# Reading a nanobody interface, mutation by mutation

Our target is an addiction module component from Oxalobacteraceae, or possibly one domain of that protein.

Target sequence: MNSRLQKQATALAALSIEDRSRLERLAALVDMAPEDLWPEVWQYGFDDVEDSIQAELDGIEDIKAGRTIPHEQVMEQALQILEAHVENRRKAG

The binder is a nanobody of 115 residues, starting from this sequence: QLQLVESGGGLVQAGGSMRLSCAASRNFIINTMGWHRQAPGKQRELVAKIRAGSTDYADSVKGRFTISRDNTKNTVYLQMNSLKVEDTAVYYCAAYSFITKETYWGQGTQVTVSS

The site is mostly helical. It mixes acidic target residues (Asp36, Glu40, Glu56) with nonpolar ones (Val30, Met32, Val49, Ile53, Ile60), alongside Arg4 and Tyr44. Numbering is sequential along each chain and follows no antibody scheme.

At the start, the nanobody's CDR1 loop lies around target Ser52, CDR2 meets target Glu40, and CDR3 reaches target Met32, Glu56 and Ile60. Each trial mutates the best design so far, which we call the incumbent. All structures and outcomes here come from computation, and none is measured in an experiment.

## Trial 1

Could I29F weaken the interaction with the target? Yes, it is predicted to. In CDR1, binder Ile29 nestles against target Tyr44, Asp48, Val49 and Ser52. With phenylalanine there, no reliable pose emerges, perhaps because the ring fits poorly where a branched chain sits well.

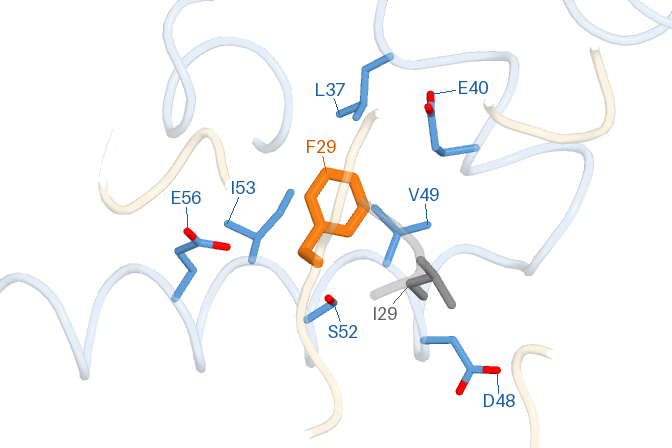
I29F is overlaid on the earlier pose, with the old side chain gray, the new one orange, and target residues including Asp48, Val49 and Ser52 blue. Throughout, dashed lines are the polar contacts of just the one model drawn; the text goes by what most predictions agree on, which may be fewer bonds.

## Trial 2

Is I29H harmful or helpful? Harmful, by the prediction, so the starting design remains the incumbent. Histidine puts a more polar ring in the same spot, and again the binder cannot be placed with confidence. Both results suggest that the patch around target Val49 prefers an aliphatic shape.

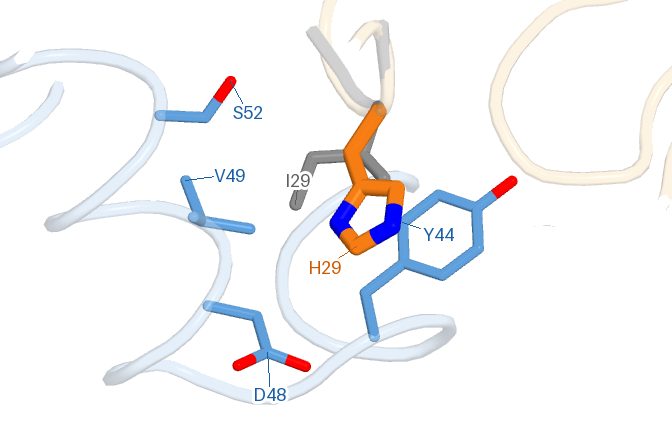
I29H is overlaid on the earlier pose beside target Tyr44, Asp48, Val49 and Ser52.

## Trial 3

Can you predict which way N31Y+S54E shifts affinity? Upward in the model, and this variant becomes the incumbent. In CDR1, Asn31 only grazes target Glu56, whereas the longer tyrosine hydrogen-bonds to it. In CDR2, Ser54 has no steady partner, whereas glutamate forms a salt bridge with target Arg4.

The pose also shifts, bringing binder Phe98 against target Leu37 and Glu40. Greater reach plausibly helps at both mutated positions, but we cannot divide the credit.

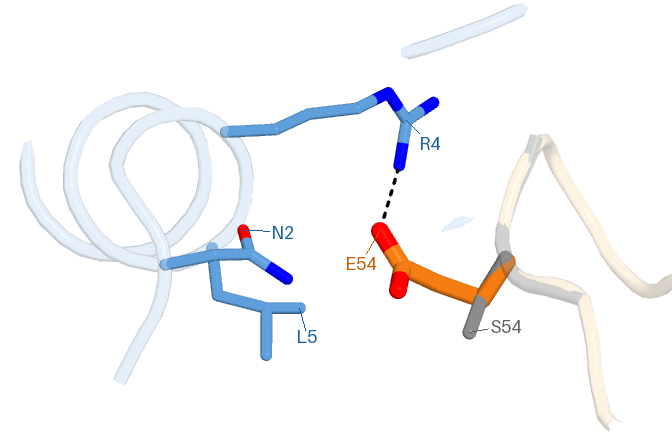
S54E appears near target Asn2, Arg4 and Leu5, with the old binder overlaid on the new pose.

## Trial 4

Does F98L weaken or strengthen binding? It strengthens predicted binding and is carried forward. In CDR3, leucine keeps the ring's contacts with target Met32 and Glu40 but gives up Leu37. Elsewhere, binder Val5 meets target Ala78, and binder Ile99 leaves target Ile53. The smaller side chain may settle more easily, though the contacts alone do not explain the gain.

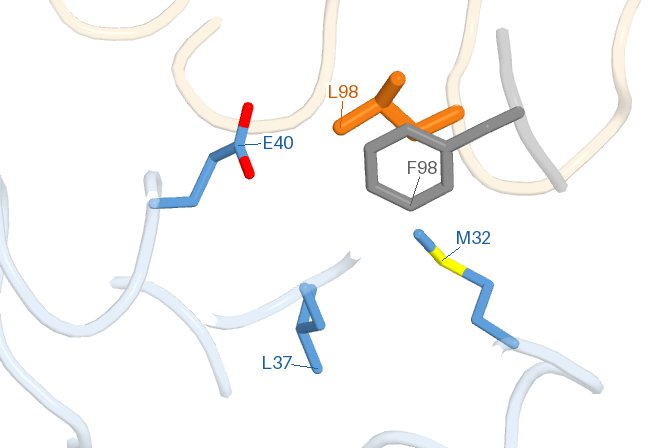
F98L is shown with target Met32, Leu37 and Glu40.

## Trial 5

What about R26Y: good idea or bad? Bad, as computed binding drops. In CDR1, Arg26 forms a salt bridge with target Glu56, which tyrosine replaces with a hydrogen bond. Binder Ile99 regains target Ile53, while binder Thr75 loses a hydrogen bond to target His85. A neutral donor seems a poor substitute for a positive charge here.

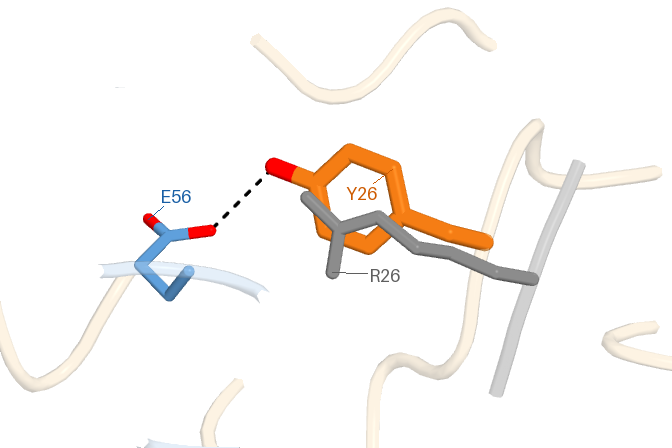
R26Y is shown with target Glu56.

## Trial 6

Which direction does affinity move with A52N+L98K? Sharply downward, the prediction says. In CDR2, Ala52 rests on target Pro39, Glu40 and Gln43, and its backbone hydrogen-bonds to target Arg4. Asparagine keeps that bond and adds one to the backbone of Pro39. Binder Lys98 stays on target Met32 and bonds to the backbone of target Asp36.

Yet both mutated positions stop packing against target Glu40, as does binder Arg51, among other rearrangements. The new hydrogen bonds apparently fail to repay the lost packing, and either mutation could be responsible.

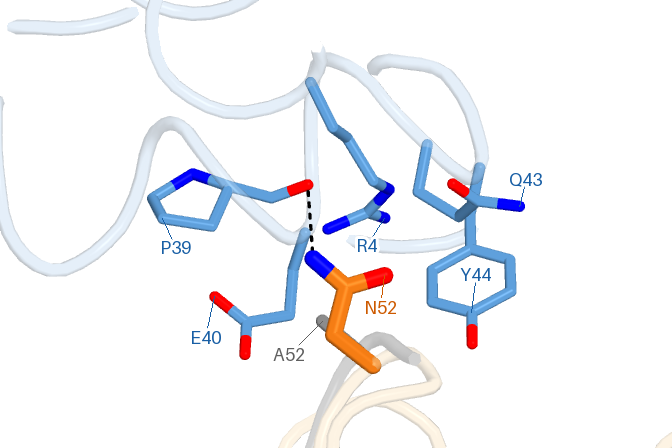
A52N is shown with target Arg4, Pro39, Glu40, Gln43 and Tyr44.

## Trial 7

Could L98F+K101I weaken the interaction? Yes, the predicted loss is large. In the incumbent's CDR3, Leu98 lies against target Met32 and Glu40, and Lys101 just brushes Met32. The variant has no dependable pose. It differs from the trial 3 design only by K101I, which implicates that mutation, although the lysine's faint contact does not tell us why.

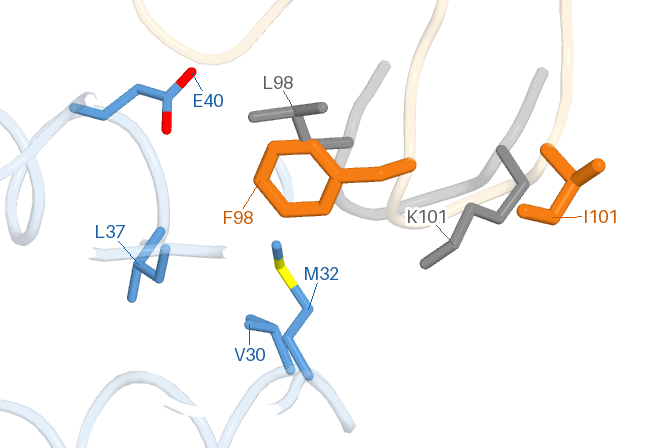
L98F+K101I is overlaid on the earlier pose beside target Val30, Met32, Leu37 and Glu40.

## Trial 8

Is I99H harmful or helpful? Very harmful, according to the model. Like isoleucine, histidine at this CDR3 position touches target Val30 and Glu56, and it adds a hydrogen bond to Glu56. But the pose shifts: binder Ile30 leaves target Ser52, binder Thr100 leaves target Glu56, and binder Thr75 loses its bond to target His85. Accommodating the polar ring may cost more than its bond returns.

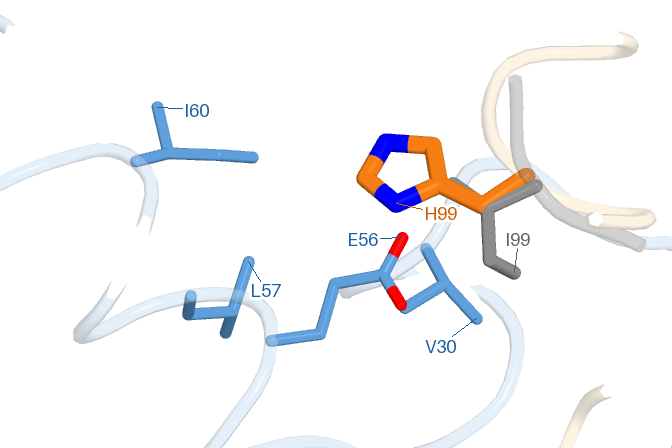
I99H appears near target Val30, Glu56, Leu57 and Ile60, with the old binder overlaid on the new pose.

## Trial 9

Which way would you expect I29F+A52D to shift affinity? Far downward in the prediction, with no trustworthy pose. Binder Ile29 and Ala52 both pack against the target in the incumbent. I29F has already fared poorly alone, and aspartate would put a negative charge near target Glu40. Repulsion is plausible, but this pair cannot establish it.

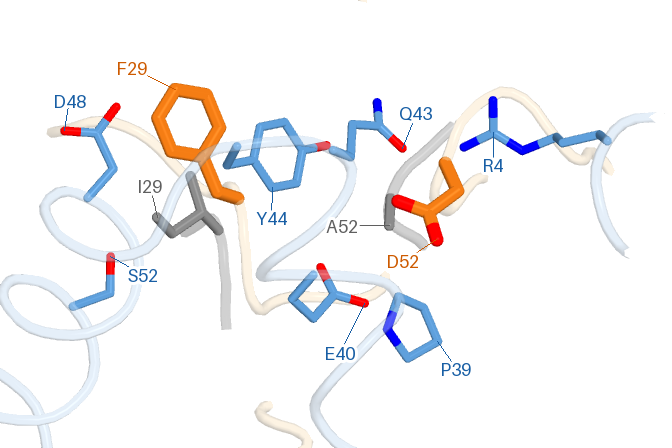
I29F+A52D is shown with target residues including Pro39, Glu40, Tyr44 and Asp48.

## Trial 10

Does A52G+T100S weaken or strengthen binding? It greatly weakens modelled binding. Binder Gly52 loses alanine's packing and its backbone bond to target Arg4, merely skimming target Gln43 and Tyr44. In CDR3, Thr100 rests on target Glu56 and Ile60, while serine hardly reaches Glu56. Each mutation removes just a methyl group, so one or both of those groups probably fill useful space.

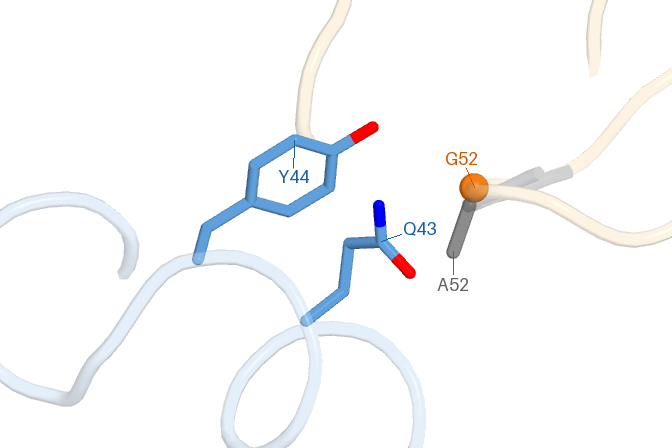
A52G appears near target Gln43 and Tyr44, with the old binder overlaid on the new pose.

## Trial 11

Is I29D+A52D a good idea or a bad one? A bad one: predicted binding falls steeply, and the binder's placement becomes uncertain. Nonpolar side chains give way to carboxylates, one near target Asp48 and the other near target Glu40. Like charges repel and are costly to bury, which could account for trouble at either position.

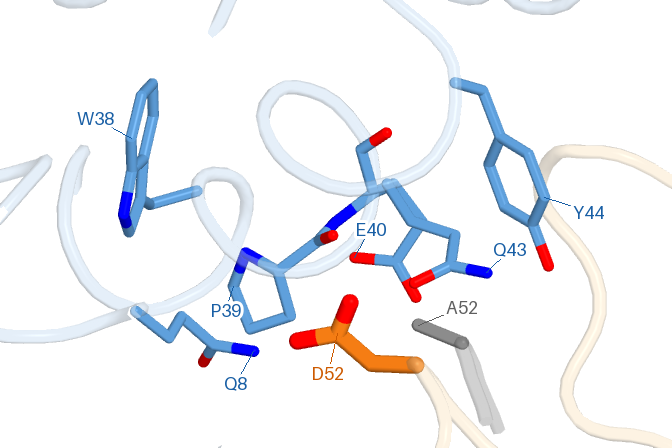
A52D is overlaid on the earlier pose beside target residues including Pro39, Glu40 and Gln43.

## Trial 12

Where does affinity go with R51V+A52D? A long way down, as computed, and no convincing pose remains. In CDR2, Arg51 lies along target Glu40, forms a salt bridge with it, and hydrogen-bonds to the backbone of target Asp36. Valine's side chain can supply neither polar interaction. Removing a positive charge while adding a negative one probably suits this acidic patch poorly.

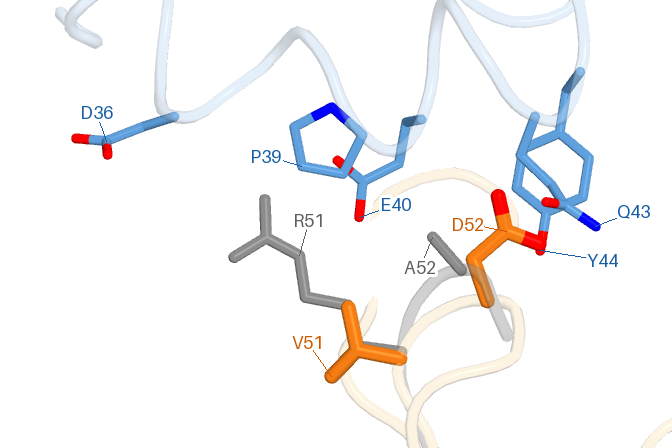
R51V+A52D is overlaid on the earlier pose beside target Asp36, Pro39, Glu40, Gln43 and Tyr44.

## Trial 13

Could I30L+Y96S weaken the interaction? Unlikely; it is predicted to strengthen it, and we have a new incumbent. In CDR1, leucine keeps isoleucine's contacts with target Ser52 and Ile53 while trading target Glu56 for Glu40. In CDR3, neither Tyr96 nor Ser96 touches the target steadily.

Binder Val5, Thr75 and Ser97 lose their respective contacts with target Ala78, His85 and Glu56. Leucine's branching may fit better, or serine may help indirectly through the loop's shape; the contacts do not settle it.

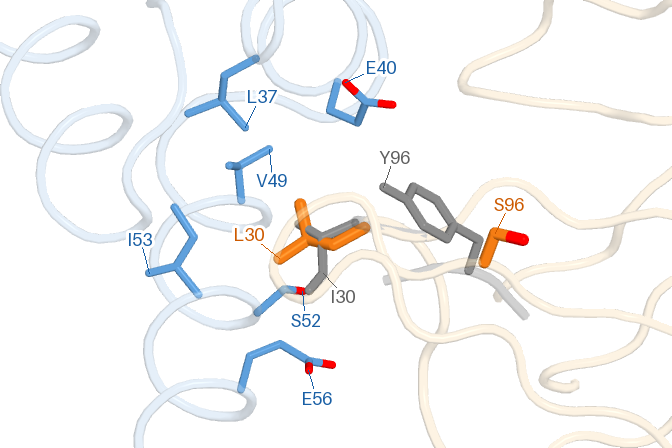
I30L+Y96S is shown with target residues including Glu40, Ser52, Ile53 and Glu56.

## Trial 14

Is G53Y harmful or helpful? Harmful, the model suggests. In CDR2, Gly53 makes only glancing contact, and tyrosine adds packing against target Arg4 and Gln43. Its neighbours seem to pay for that. Binder Ala52 loses its backbone bond to target Arg4 and its contact with target Glu40, and binder Glu54 loses its salt bridge.

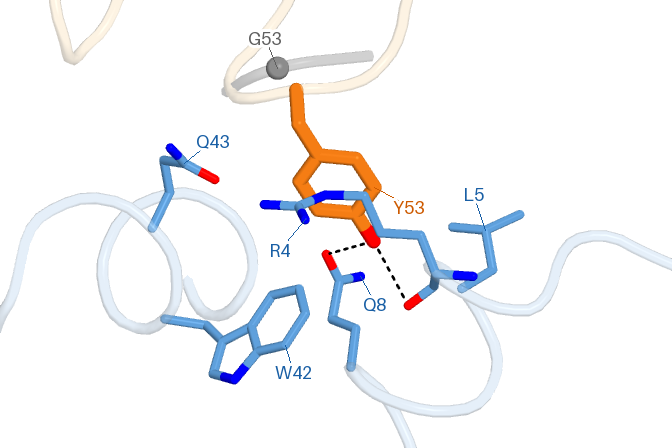
G53Y is shown with target Arg4, Leu5, Gln8, Trp42 and Gln43.

## Trial 15

Can you call the direction for A52Q? Downward; affinity is expected to drop heavily. Glutamine keeps alanine's packing partners and adds target Tyr44, but the backbone bond to target Arg4 disappears. So do binder Glu54's salt bridge to that arginine and binder Arg51's packing on target Glu40. Here position 52 changes alone, giving better grounds to infer that extra bulk unsettles CDR2.

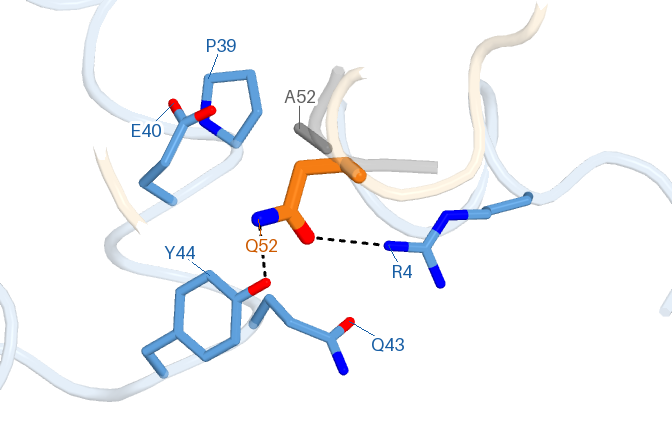
A52Q appears near target Arg4, Pro39, Glu40, Gln43 and Tyr44, with the old binder overlaid on the new pose.

## Trial 16

Does I99N weaken or strengthen binding? It weakens it in the prediction. Asparagine stays against target Val30 but exchanges target Glu56 for Met32, while binder Ile29 trades target Val49 for Glu40. As with histidine, a polar side chain seems a poorer partner for the target's nonpolar valine.

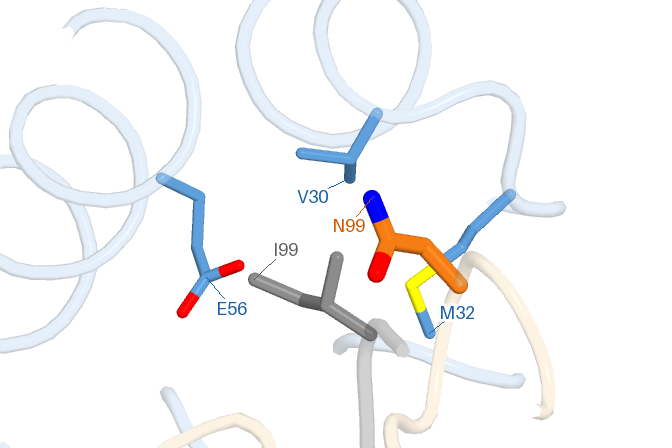
I99N is shown with target Val30, Met32 and Glu56.

## Trial 17

How about I29F+R51S: good idea or bad? Bad, with much weaker predicted binding and no reliable pose. A ring again replaces binder Ile29 beside target Val49. Serine, short and neutral, cannot reproduce binder Arg51's salt bridge to target Glu40. Since I29F disrupts the pose alone in trial 1, the share due to R51S is unknown.

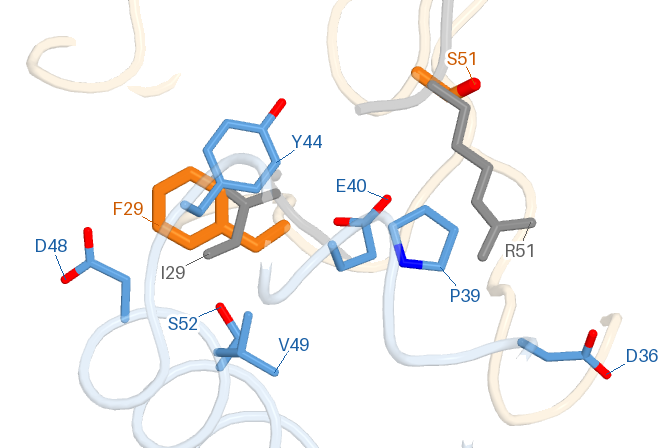
I29F+R51S is shown with target residues including Asp36, Glu40, Tyr44 and Val49.

## Trial 18

Which direction does affinity move with R26H+Y31R? Steeply downward in the model. Binder His26 loses arginine's salt bridge to target Glu56 and finds no steady partner. Binder Arg31 makes its own bridge to Glu56, replacing tyrosine's hydrogen bond and packing, and binder Ala52 slips off target Gln43. Salt bridges to the same residue are apparently not interchangeable.

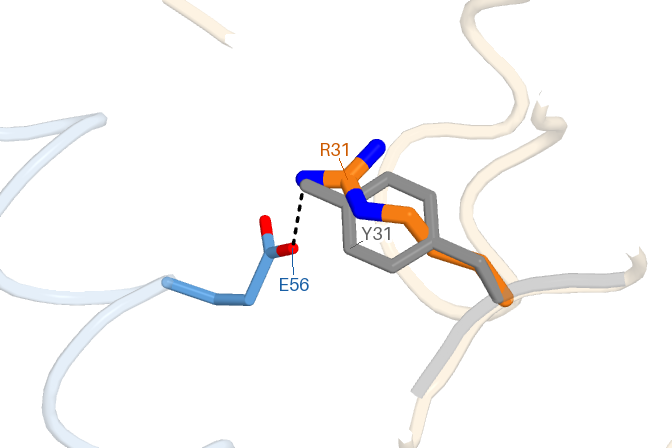
Y31R appears near target Glu56, with the old binder overlaid on the new pose.

## Trial 19

Could R26L+A52L weaken the interaction? Yes, and the computed drop is large. Binder Leu26 forfeits the salt bridge to target Glu56. Binder Leu52 reaches target Tyr44 but loses the backbone bond to target Arg4. Binder Glu54 also loses its hold on target Arg4 and Leu5, and binder Arg51 its packing on target Glu40. The resemblance to A52Q suggests crowding, though both mutations may contribute.

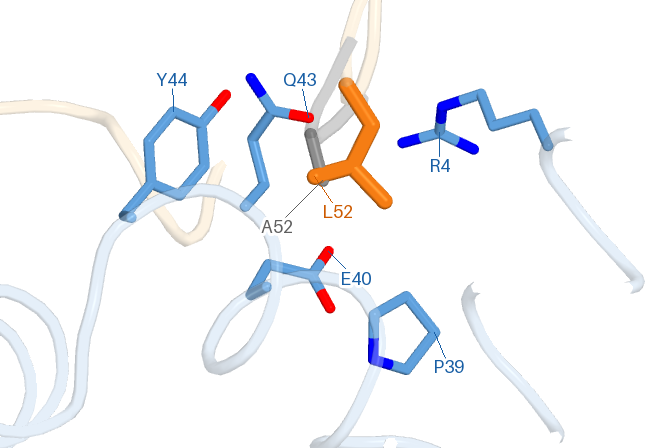
A52L is shown with target Arg4, Pro39, Glu40, Gln43 and Tyr44.

## The final design

The best design overall comes from trial 13 and carries I30L+N31Y+S54E+Y96S+F98L. It ranks far above the start, and its interface is predicted with confidence.

Final sequence: QLQLVESGGGLVQAGGSMRLSCAASRNFILYTMGWHRQAPGKQRELVAKIRAGETDYADSVKGRFTISRDNTKNTVYLQMNSLKVEDTAVYYCAASSLITKETYWGQGTQVTVSS

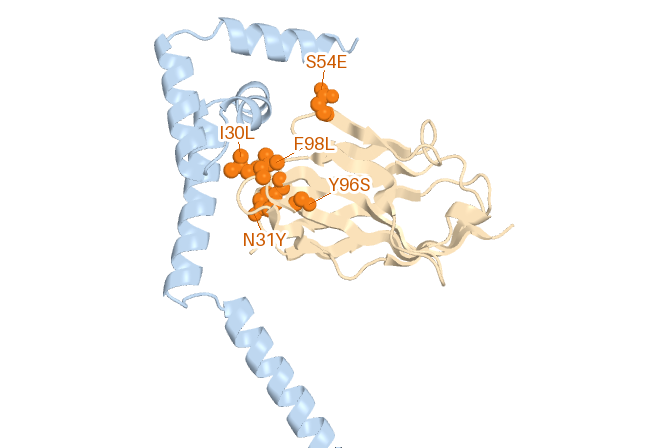
The whole final complex shows the target in pale blue and the binder in pale orange, with side chains that differ from the start as orange spheres.

## What does this target want from a binder?

The predictions favor complementary charges in particular places: binder Arg26 against target Glu56, binder Arg51 against target Glu40, and binder Glu54 against target Arg4. Hydrogen bonds from binder Tyr31 to target Glu56 and binder Asn27 to target Ser52 accompany them. Of these positions, only 26 is tested alone.

For packing, they favor aliphatic side chains on the binder: Ile29 and Leu30 around target Val49 and Ile53, and Leu98 and Ile99 at target Met32 and Val30. Binder Thr100 adds contact with target Ile60. In CDR2 they favor small residues, Ala52 and Gly53, which appear to let the loop engage target Arg4.

The changes to avoid, by these predictions, are rings at binder position 29, polar residues at 99, bulk at 52 or 53, and loss of the charge at 26. Paired mutations also caution against aspartate at 29 or 52, trimming Ala52 and Thr100 together, and replacing Arg51 or Lys101. A new contact is a poor bargain in these models when it displaces the ones its neighbours already make.